Tuning an antibody Fv against a FeoA-like domain

The target, a ferrous iron transporter FeoA-like domain-containing protein from Blastopirellula: MMPLDMLPIGQSAEIAEVLGDQNDVKRLAEMGLSAGVVVQVVQQGSPCIVRVAGSTLCFRECDHLQIFVQPVASVA

The starting antibody: VH: EVQLQQSGAELVRPGALVKLSCKASGFTITDSAIHWVKQRPEQGLELIGWINSALGVTIYDPKFQDKASITADTSSNTAYLQLSSLTSEDTAVYYCAREGELLNFYWGQGTTLTVSS VL: DIKMTQSPSSMSASLGESVTITCKASRDFESLVSWYQQKPWKSPKTLIYYTTKLADGVPSRFSGSGSGQDYSLTISSLESDDTATYYCLQNAYGEYTFGSGTKLELK

Predicted complex (target, then binder):
């Protein structure tokens, strides 16, 4: 698995783990950003912008929020 | 050719319940979040909430947590807004909107709800 | 918590003038902003998305700019058809907030 900020723009990957401040992690989970969900990077940096199953999620990556991804397991 | 066709105008009594519909064409409702927006006469736009049916996620603005219920039926490609315990303050036009990439919203035509005794 | 302060609330301007409408985020978020035009009795129409990108069919005399807390919509070479109410919308951490609107009238 690798950090989300290493994923090239336009690529998709499956979320493996979301670590960070308890409130930020909880907020992202309520929005559907949790382990097993496929994200596509639209913009890296500040803000980081991802597309999650047709939703747009805009956030600031920092030392208190780390998102790790892995290759999409299978697509059928 | 993304289109959202909303149900017709409603005239209802206080205390009633109403369910408004938003039928999508040109896309599948599992492909985009669907937002519901309220606009009272001569007032601004207020987000009620949104649904991502692919993730099974529904988010409400706190002001509407106890007023609104947002659902979707993927077999009919239709999103719904249910409003309960209606009062005159619920008199408004209600829009549905598809969230395109990067907040490029595609709006329905709106449904006028009038709550009158 | 998160608010968009939109100003002015209303304005009058002459044909051919340029006007600027602003939205300011209440916190030092990096936000994604879009702008909408709404004419009386009509649904909103997207003008600008991704802070600076023109929506399909929107004239280039509309432009968006901004970053951080400060965002603006500029309408150059005003036409009578531009009489409308304009709204900003932000997404910050998945939270969506509309500005209060700016009513623009042409003299």
């Amino acid at each position: 698995m690798m950090p989300l900020d290493m994923l090239p723009i336009g690529q998709s990957a499956e979320i493996a783990e979301v670590l960070g401040d308890q409130n930020d992690v909880k907020r992202l989970a309520e929005m559907g950003l949790s382990a097993g969900v496929v994200v596509q990077v639209v913009q890296q940096g500040s803000p980081c912008i991802v597309r999650v199953a047709g939703s747009t999620l805009c956030f600031r990556e920092c030392d208190h929020l780390q998102i790790f991804v892995q290759p999409v397991a299978s697509v059928a | 050719e993304v289109q959202l066709q909303q149900s017709g105008a409603e005239l209802v009594r206080p205390g009633a319940l109403v369910k408004l519909s938003c039928k999508a064409s040109g896309f599948t409702i599992t492909d985009s979040a669907i937002h519901w927006v309220k606009q009272r006469p001569e007032q601004g736009l207020e987000l009620i909430g949104w649904i991502n049916s692919a993730l099974g996620v529904t988010i409400y603005d706190p002001k509407f947590q106890d007023k609104a219920s947002i659902t979707a039926d993927t077999s009919s490609n239709t999103a719904y807004l249910q409003l309960s315990s209606l009062t005159s303050e619920d008199t408004a036009v209600y829009y549905c909107a598809r969230e395109g990439e990067l907040l490029n919203f595609y709006w329905g035509q709106g449904t006028t709800l009038t709550v009158s005794s | 918590d998160i608010k968009m302060t939109q100003s002015p609330s209303s304005m009058s301007a002459s044909l051919g003038e340029s006007v600027t409408i602003t939205c300011k985020a209440s916190r030092d978020f990096e936000s994604l902003v879009s702008w909408y035009q709404q004419k009386p009795w009509k649904s909103p129409k997207t003008l600008i998305y991704y802070t600076t990108k023109l929506a399909d069919g929107v004239p280039s005399r509309f432009s968006g700019s901004g970053s951080g807390q400060d965002y603006s919509l500029t309408i150059s070479s005003l036409e009578s058809d531009d009489t409308a109410t304009y709204y900003c919308l932000q997404n910050a951490y998945g939270e969506y907030t509309f500005g209060s609107g700016t009513k623009l009238e042409l003299k």

The site includes the target's strand from Ser55 to Phe59, neighbouring strands bearing Val42, Gln43, Ile49 and Arg51, helical Met31, and loop residues such as Pro47 and Arg60. Antibody residues are marked VH or VL and numbered sequentially along each chain; unmarked residues are the target's. All structures and effects come from computation, not from experiment. Each variant is compared with the parent sequence, the best design up to that point.

1. Problem: VH Glu99 hydrogen-bonds to Thr56, including its backbone, and VH Gly100 grazes Arg51. What follows from serine in place of VH Glu99 and phenylalanine in place of VH Gly100? Solution: Predicted binding is greatly reduced, and no reliable pose emerges. Serine may be too short to reach Thr56, or phenylalanine too bulky; the pair cannot be separated here.

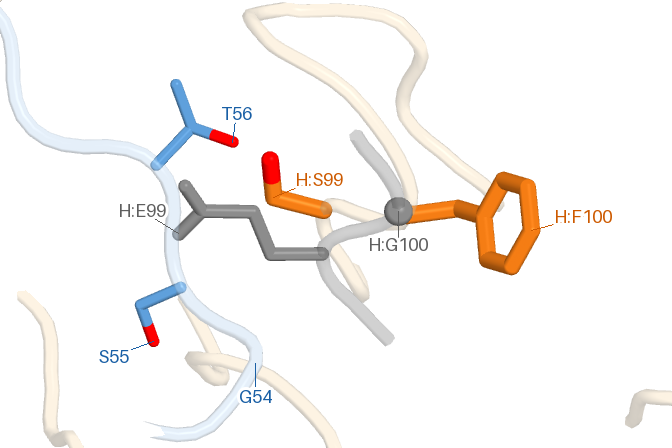
Serine at VH 99 and phenylalanine at VH 100 near Gly54, Ser55 and Thr56, with old side chains gray, new ones orange and target residues blue. Dashes in these pictures mark polar contacts in a single prediction; only those that persist from model to model count as bonds in the text.

2. Problem: VH Ser32 lightly touches Gly54. How does threonine in its place fare? Solution: Predicted binding is essentially unchanged. Threonine brushes Ala53 too, and VL Tyr93 gains a hydrogen bond to the Arg60 backbone, without evident benefit.

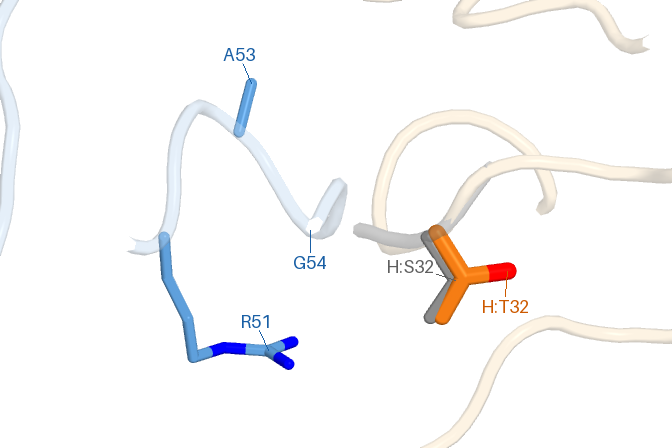
Threonine at VH 32 beside Arg51, Ala53 and Gly54.

3. Problem: VL Leu32 rests against Ile49 and Cys58, while VL Gly94 skims Arg27, Met31, Leu57 and Cys58. What about arginine in place of VL Leu32 and proline in place of VL Gly94? Solution: Computed binding goes down sharply, with no dependable pose. A charge against nonpolar surface or a stiffened loop could be responsible.

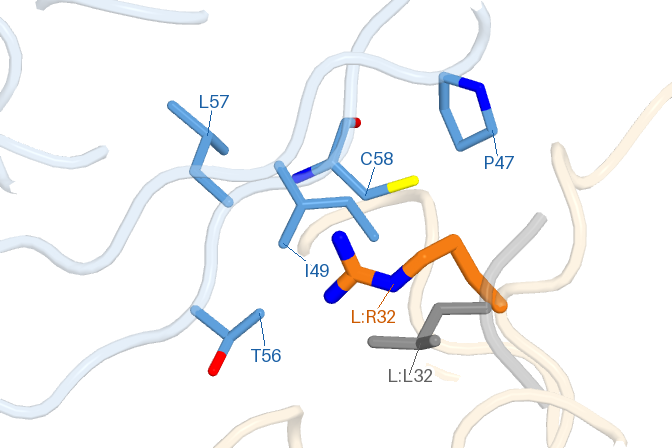
Arginine at VL 32, overlaid on the parent's pose, with Ile49, Thr56 and Cys58.

4. Problem: VH Ser32 and VL Gly94 touch the target only lightly. What happens with valine in place of the serine and arginine in place of the glycine? Solution: The pair is expected to hurt. Valine grazes Ala53 and Gly54, arginine lies against Met31 and Leu57, and VL Glu30 leaves Ser46. That hydrophobic patch may suit a charge poorly, though neither mutation is tested alone.

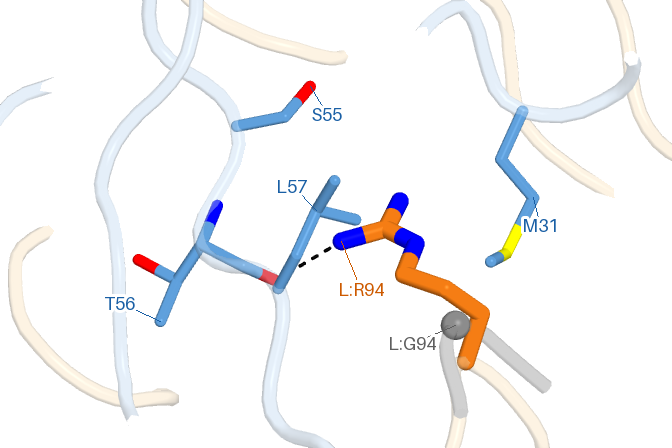
Arginine at VL 94 near Met31, Thr56 and Leu57.

5. Problem: VH Thr30 just reaches Ala53. Does serine in its place matter? Solution: Computed binding holds steady. Serine keeps the same faint contact, so the methyl group seems dispensable.

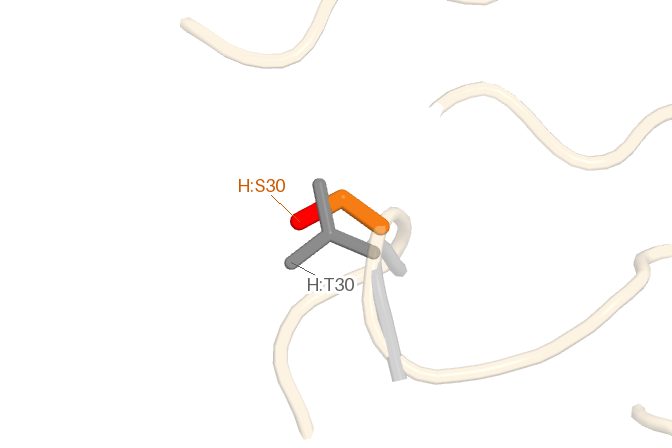
Serine at VH 30, with no target residue close enough to draw.

6. Problem: VH Glu99 hydrogen-bonds to Thr56. What does threonine in its place do? Solution: Predicted binding is severely reduced, and the model finds no convincing pose. Like serine in variant 1, threonine is short and neutral, suggesting that glutamate's reach or charge is needed.

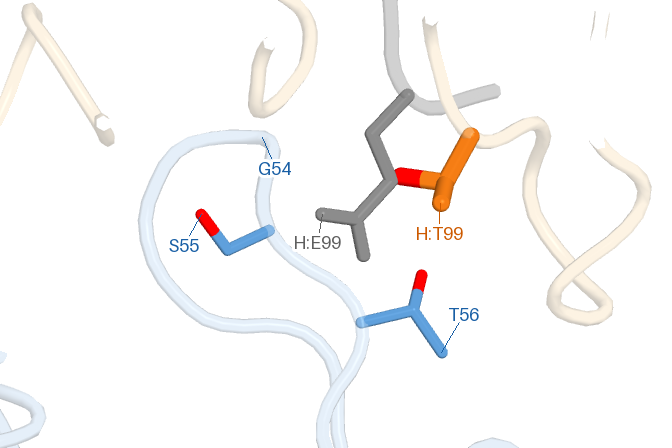
Threonine at VH 99 with Gly54, Ser55 and Thr56.

7. Problem: VL Phe29 makes marginal contact with Arg60. How does proline in its place perform? Solution: Computed binding goes down, and the pose is uncertain. So slight a contact hardly explains this; proline may distort CDR-L1.

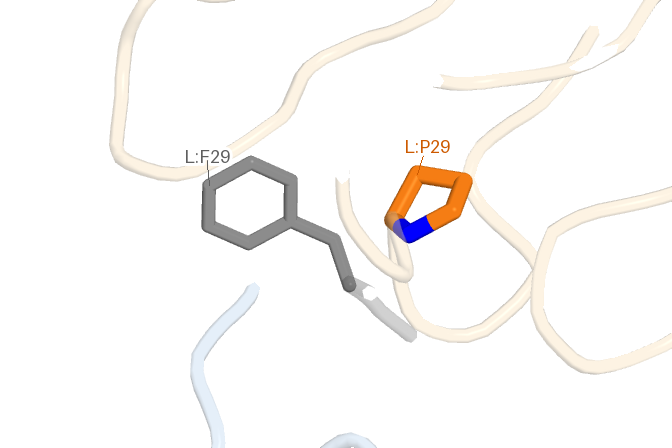
Proline at VL 29, overlaid on the parent's pose, with no target residue close enough to draw.

8. Problem: VH Ser32 grazes Gly54. What is the effect of aspartate in its place? Solution: Predicted binding stays about level. Aspartate also just skims Gly54, and the extra VL Tyr93 bond from variant 2 reappears. This peripheral position seems to tolerate small polar residues.

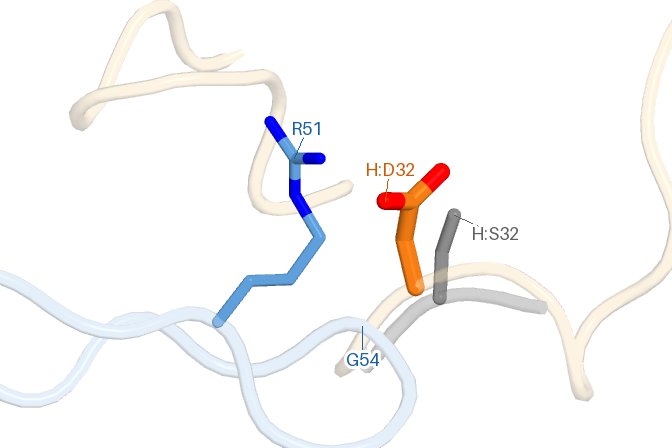
Aspartate at VH 32 near Arg51 and Gly54.

9. Problem: VH Gly100 brushes Arg51, and the VL Asp28 backbone hydrogen-bonds to Arg60. What comes of serine in place of VH Gly100 and leucine in place of VL Asp28? Solution: Together they leave predicted binding about the same. Serine grazes Gly54, leucine has no lasting contact, and VH Glu99 loses its bond to the Thr56 backbone. Neither lost bond appears essential.

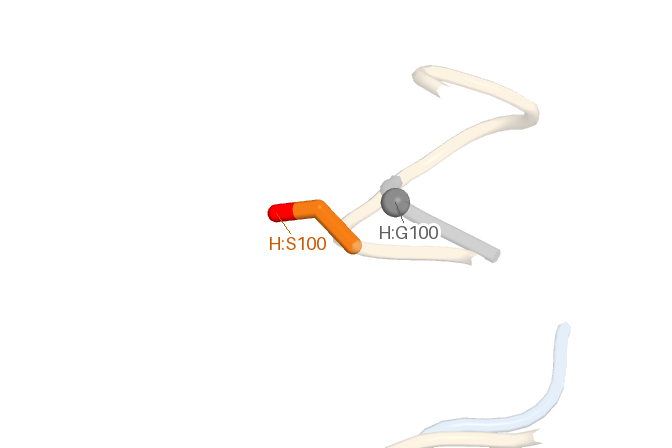
Serine at VH 100, with no target residue close enough to draw.

10. Problem: VL Glu30 lies against Ser46 and Pro47 and forms a salt bridge with Arg60; VL Ser31 skims Cys58. What about aspartate in place of VL Glu30 and glycine in place of VL Ser31? Solution: Predicted binding is improved, making this the parent sequence. Aspartate keeps Ser46 and Pro47 but drops the salt bridge, while glycine brushes Pro47 and Cys58. VL Leu32 loosens from Ile49, but VL Phe29 settles against Arg60, VH Trp50 meets Ser55, and VL Tyr96 bonds to the Thr56 backbone. The two smaller residues may jointly let the loop seat better.

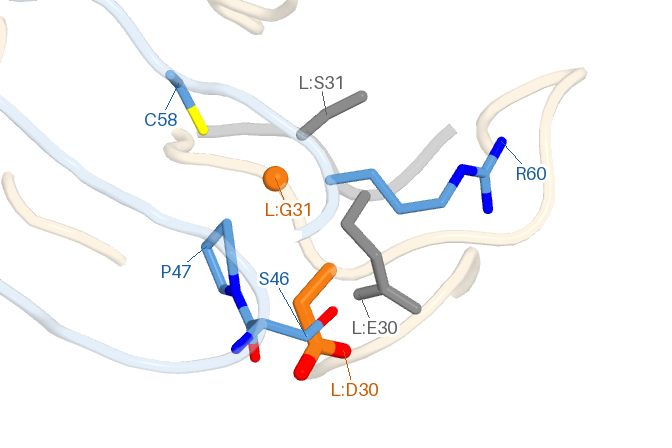
Aspartate at VL 30 and glycine at VL 31 with Ser46, Pro47, Cys58 and Arg60.

11. Problem: VH Leu55 nestles against Val37, Val52 and Ala53. How does isoleucine in its place compare? Solution: Computed binding hardly moves. Isoleucine touches these residues and Gly32 only lightly, so a snug fit here may matter little.

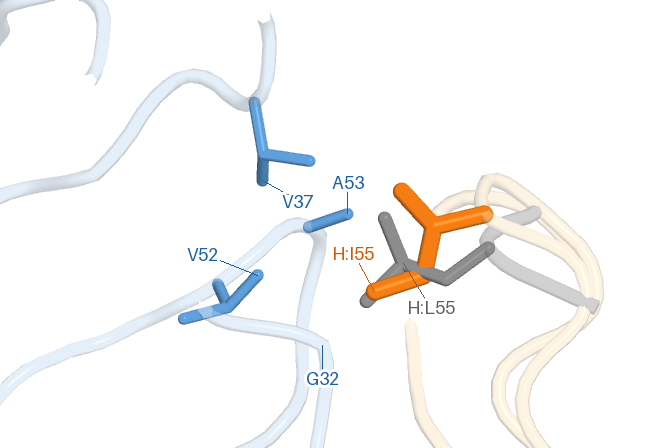
Isoleucine at VH 55 with Gly32, Val37, Val52 and Ala53.

12. Problem: VH Thr30 grazes Ala53, while VL Tyr93 contacts Phe59 and Arg60 and shares a backbone hydrogen bond with Cys58. What results from alanine in place of VH Thr30 and arginine in place of VL Tyr93? Solution: Predicted binding is reduced. Alanine loses touch with the target. Arginine keeps the backbone bond but gives up the ring's packing and approaches the like-charged Arg27. VL Glu95 gains a salt bridge to Arg27, while CDR-H2 sheds contacts. Lost packing and repulsion are plausible causes, though alanine may contribute.

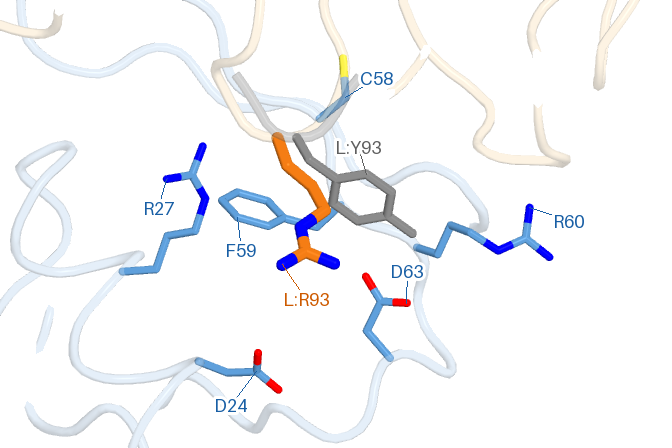
Arginine at VL 93 with Arg27, Cys58, Phe59 and Arg60.

13. Problem: VH Asn52 hydrogen-bonds to Ser55 and the backbones of Val52 and Ala53; VL Tyr93 engages Cys58, Phe59 and Arg60. What of serine in place of VH Asn52 and tryptophan in place of VL Tyr93? Solution: This combination is expected to hurt. Tryptophan keeps the Cys58 bond and spreads over Asp24, Arg27, Leu28, Phe59 and Leu65, but serine merely brushes Ala53. The lost hydrogen bonds may outweigh the added surface; tryptophan's own effect is unknown.

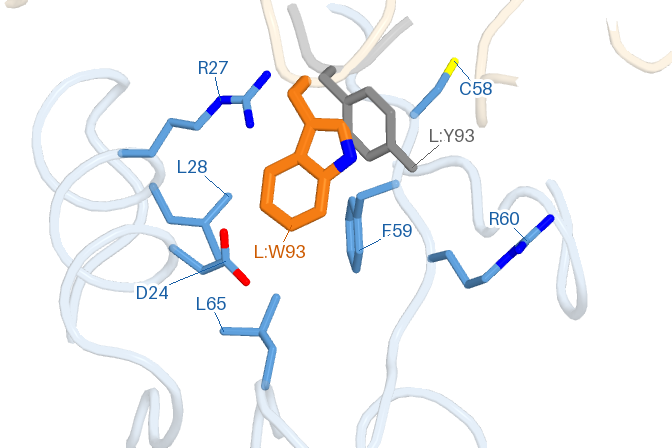
Tryptophan at VL 93 among Asp24, Arg27, Leu28, Phe59 and Leu65.

14. Problem: VL Asn91 hydrogen-bonds to the Thr56 backbone. What does leucine in its place bring? Solution: Computed binding goes up, and this variant becomes the parent sequence. Leucine lies along Thr56, Leu57 and Cys58, while VL Phe29 gains Phe59 and VL Tyr50 gains Ile49. Nonpolar packing on this strand apparently outweighs the Thr56 bonds lost at VL 91 and VL Tyr96.

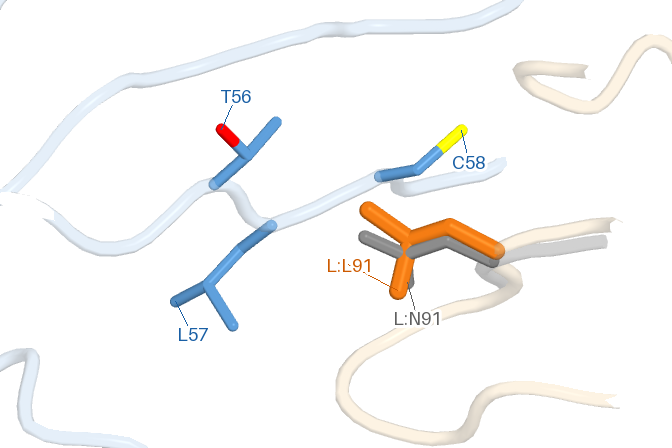
Leucine at VL 91 beside Thr56, Leu57 and Cys58.

15. Problem: VL Phe29 now covers Cys58, Phe59 and Arg60, and VL Leu91 covers Thr56 through Cys58. What happens with isoleucine in place of VL Phe29 and threonine in place of VL Leu91? Solution: Predicted binding is much reduced. Isoleucine only grazes Arg60, threonine only Cys58, and VL Arg27 nears the like-charged Arg60. Both smaller side chains uncover the strand, a likely cause, though their shares are unknown.

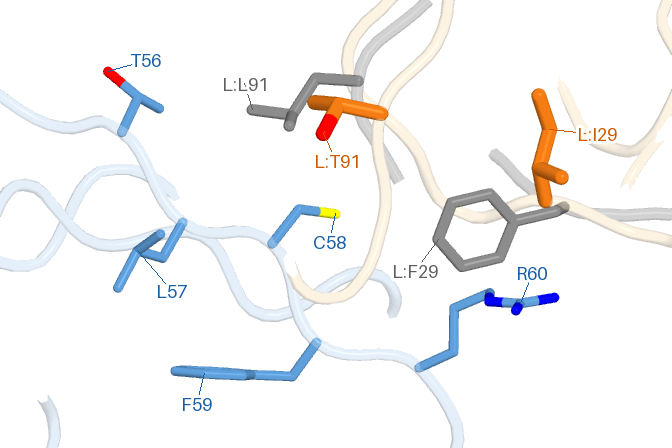
Isoleucine at VL 29 and threonine at VL 91 along Thr56 to Arg60.

16. Problem: In this parent, VL Leu32 lightly touches Ile49, Thr56 and Cys58. How does arginine in its place fare? Solution: Computed binding goes down steeply, although arginine hydrogen-bonds to Gln43. A long, charged side chain probably fits this largely nonpolar spot badly, which could also account for variant 3.

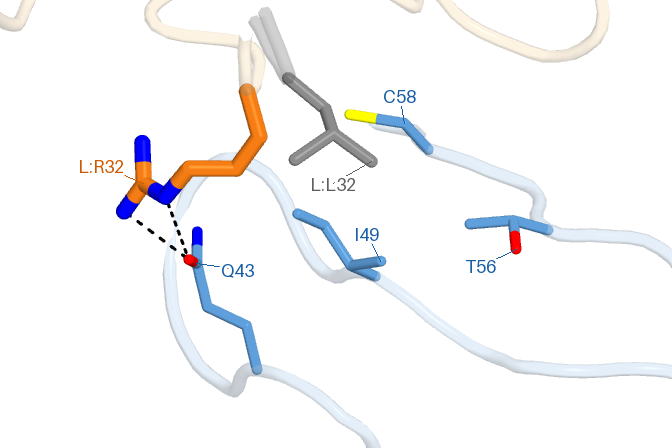
Arginine at VL 32 with Gln43, Ile49, Thr56 and Cys58.

The best design is variant 14, carrying VL Asp30, VL Gly31 and VL Leu91: VH: EVQLQQSGAELVRPGALVKLSCKASGFTITDSAIHWVKQRPEQGLELIGWINSALGVTIYDPKFQDKASITADTSSNTAYLQLSSLTSEDTAVYYCAREGELLNFYWGQGTTLTVSS VL: DIKMTQSPSSMSASLGESVTITCKASRDFDGLVSWYQQKPWKSPKTLIYYTTKLADGVPSRFSGSGSGQDYSLTISSLESDDTATYYCLQLAYGEYTFGSGTKLELK

Its predicted binding is far better than the starting antibody's, and its modelled interface is moderately confident.

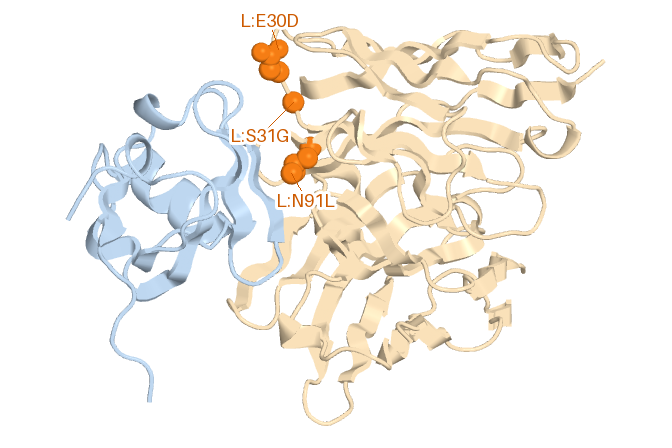
The final complex, target pale blue and antibody pale orange, with side chains that differ from the start as orange spheres.

The predictions favor covering the target's Ser55 to Phe59 strand with a mix of polar and nonpolar residues. On the polar side, they favor glutamate at VH 99, which bonds to Thr56 and in the final model pairs with Arg51, and probably asparagine at VH 52. On the nonpolar side, they favor leucine at VL 91 and VL 32, with aromatic rings at VL 29 and VL 93 against Phe59. Aspartate and glycine together suit VL 30 and 31. VH Val57 and VH Ile59 cover Met31, but go untested. Conservative changes at VH 30, 32 and 55 make little difference. The predictions argue against short neutral residues at VH 99, proline at VL 29 and arginine at VL 32, and, less certainly because the mutations come in pairs, against arginine at VL 93 or 94.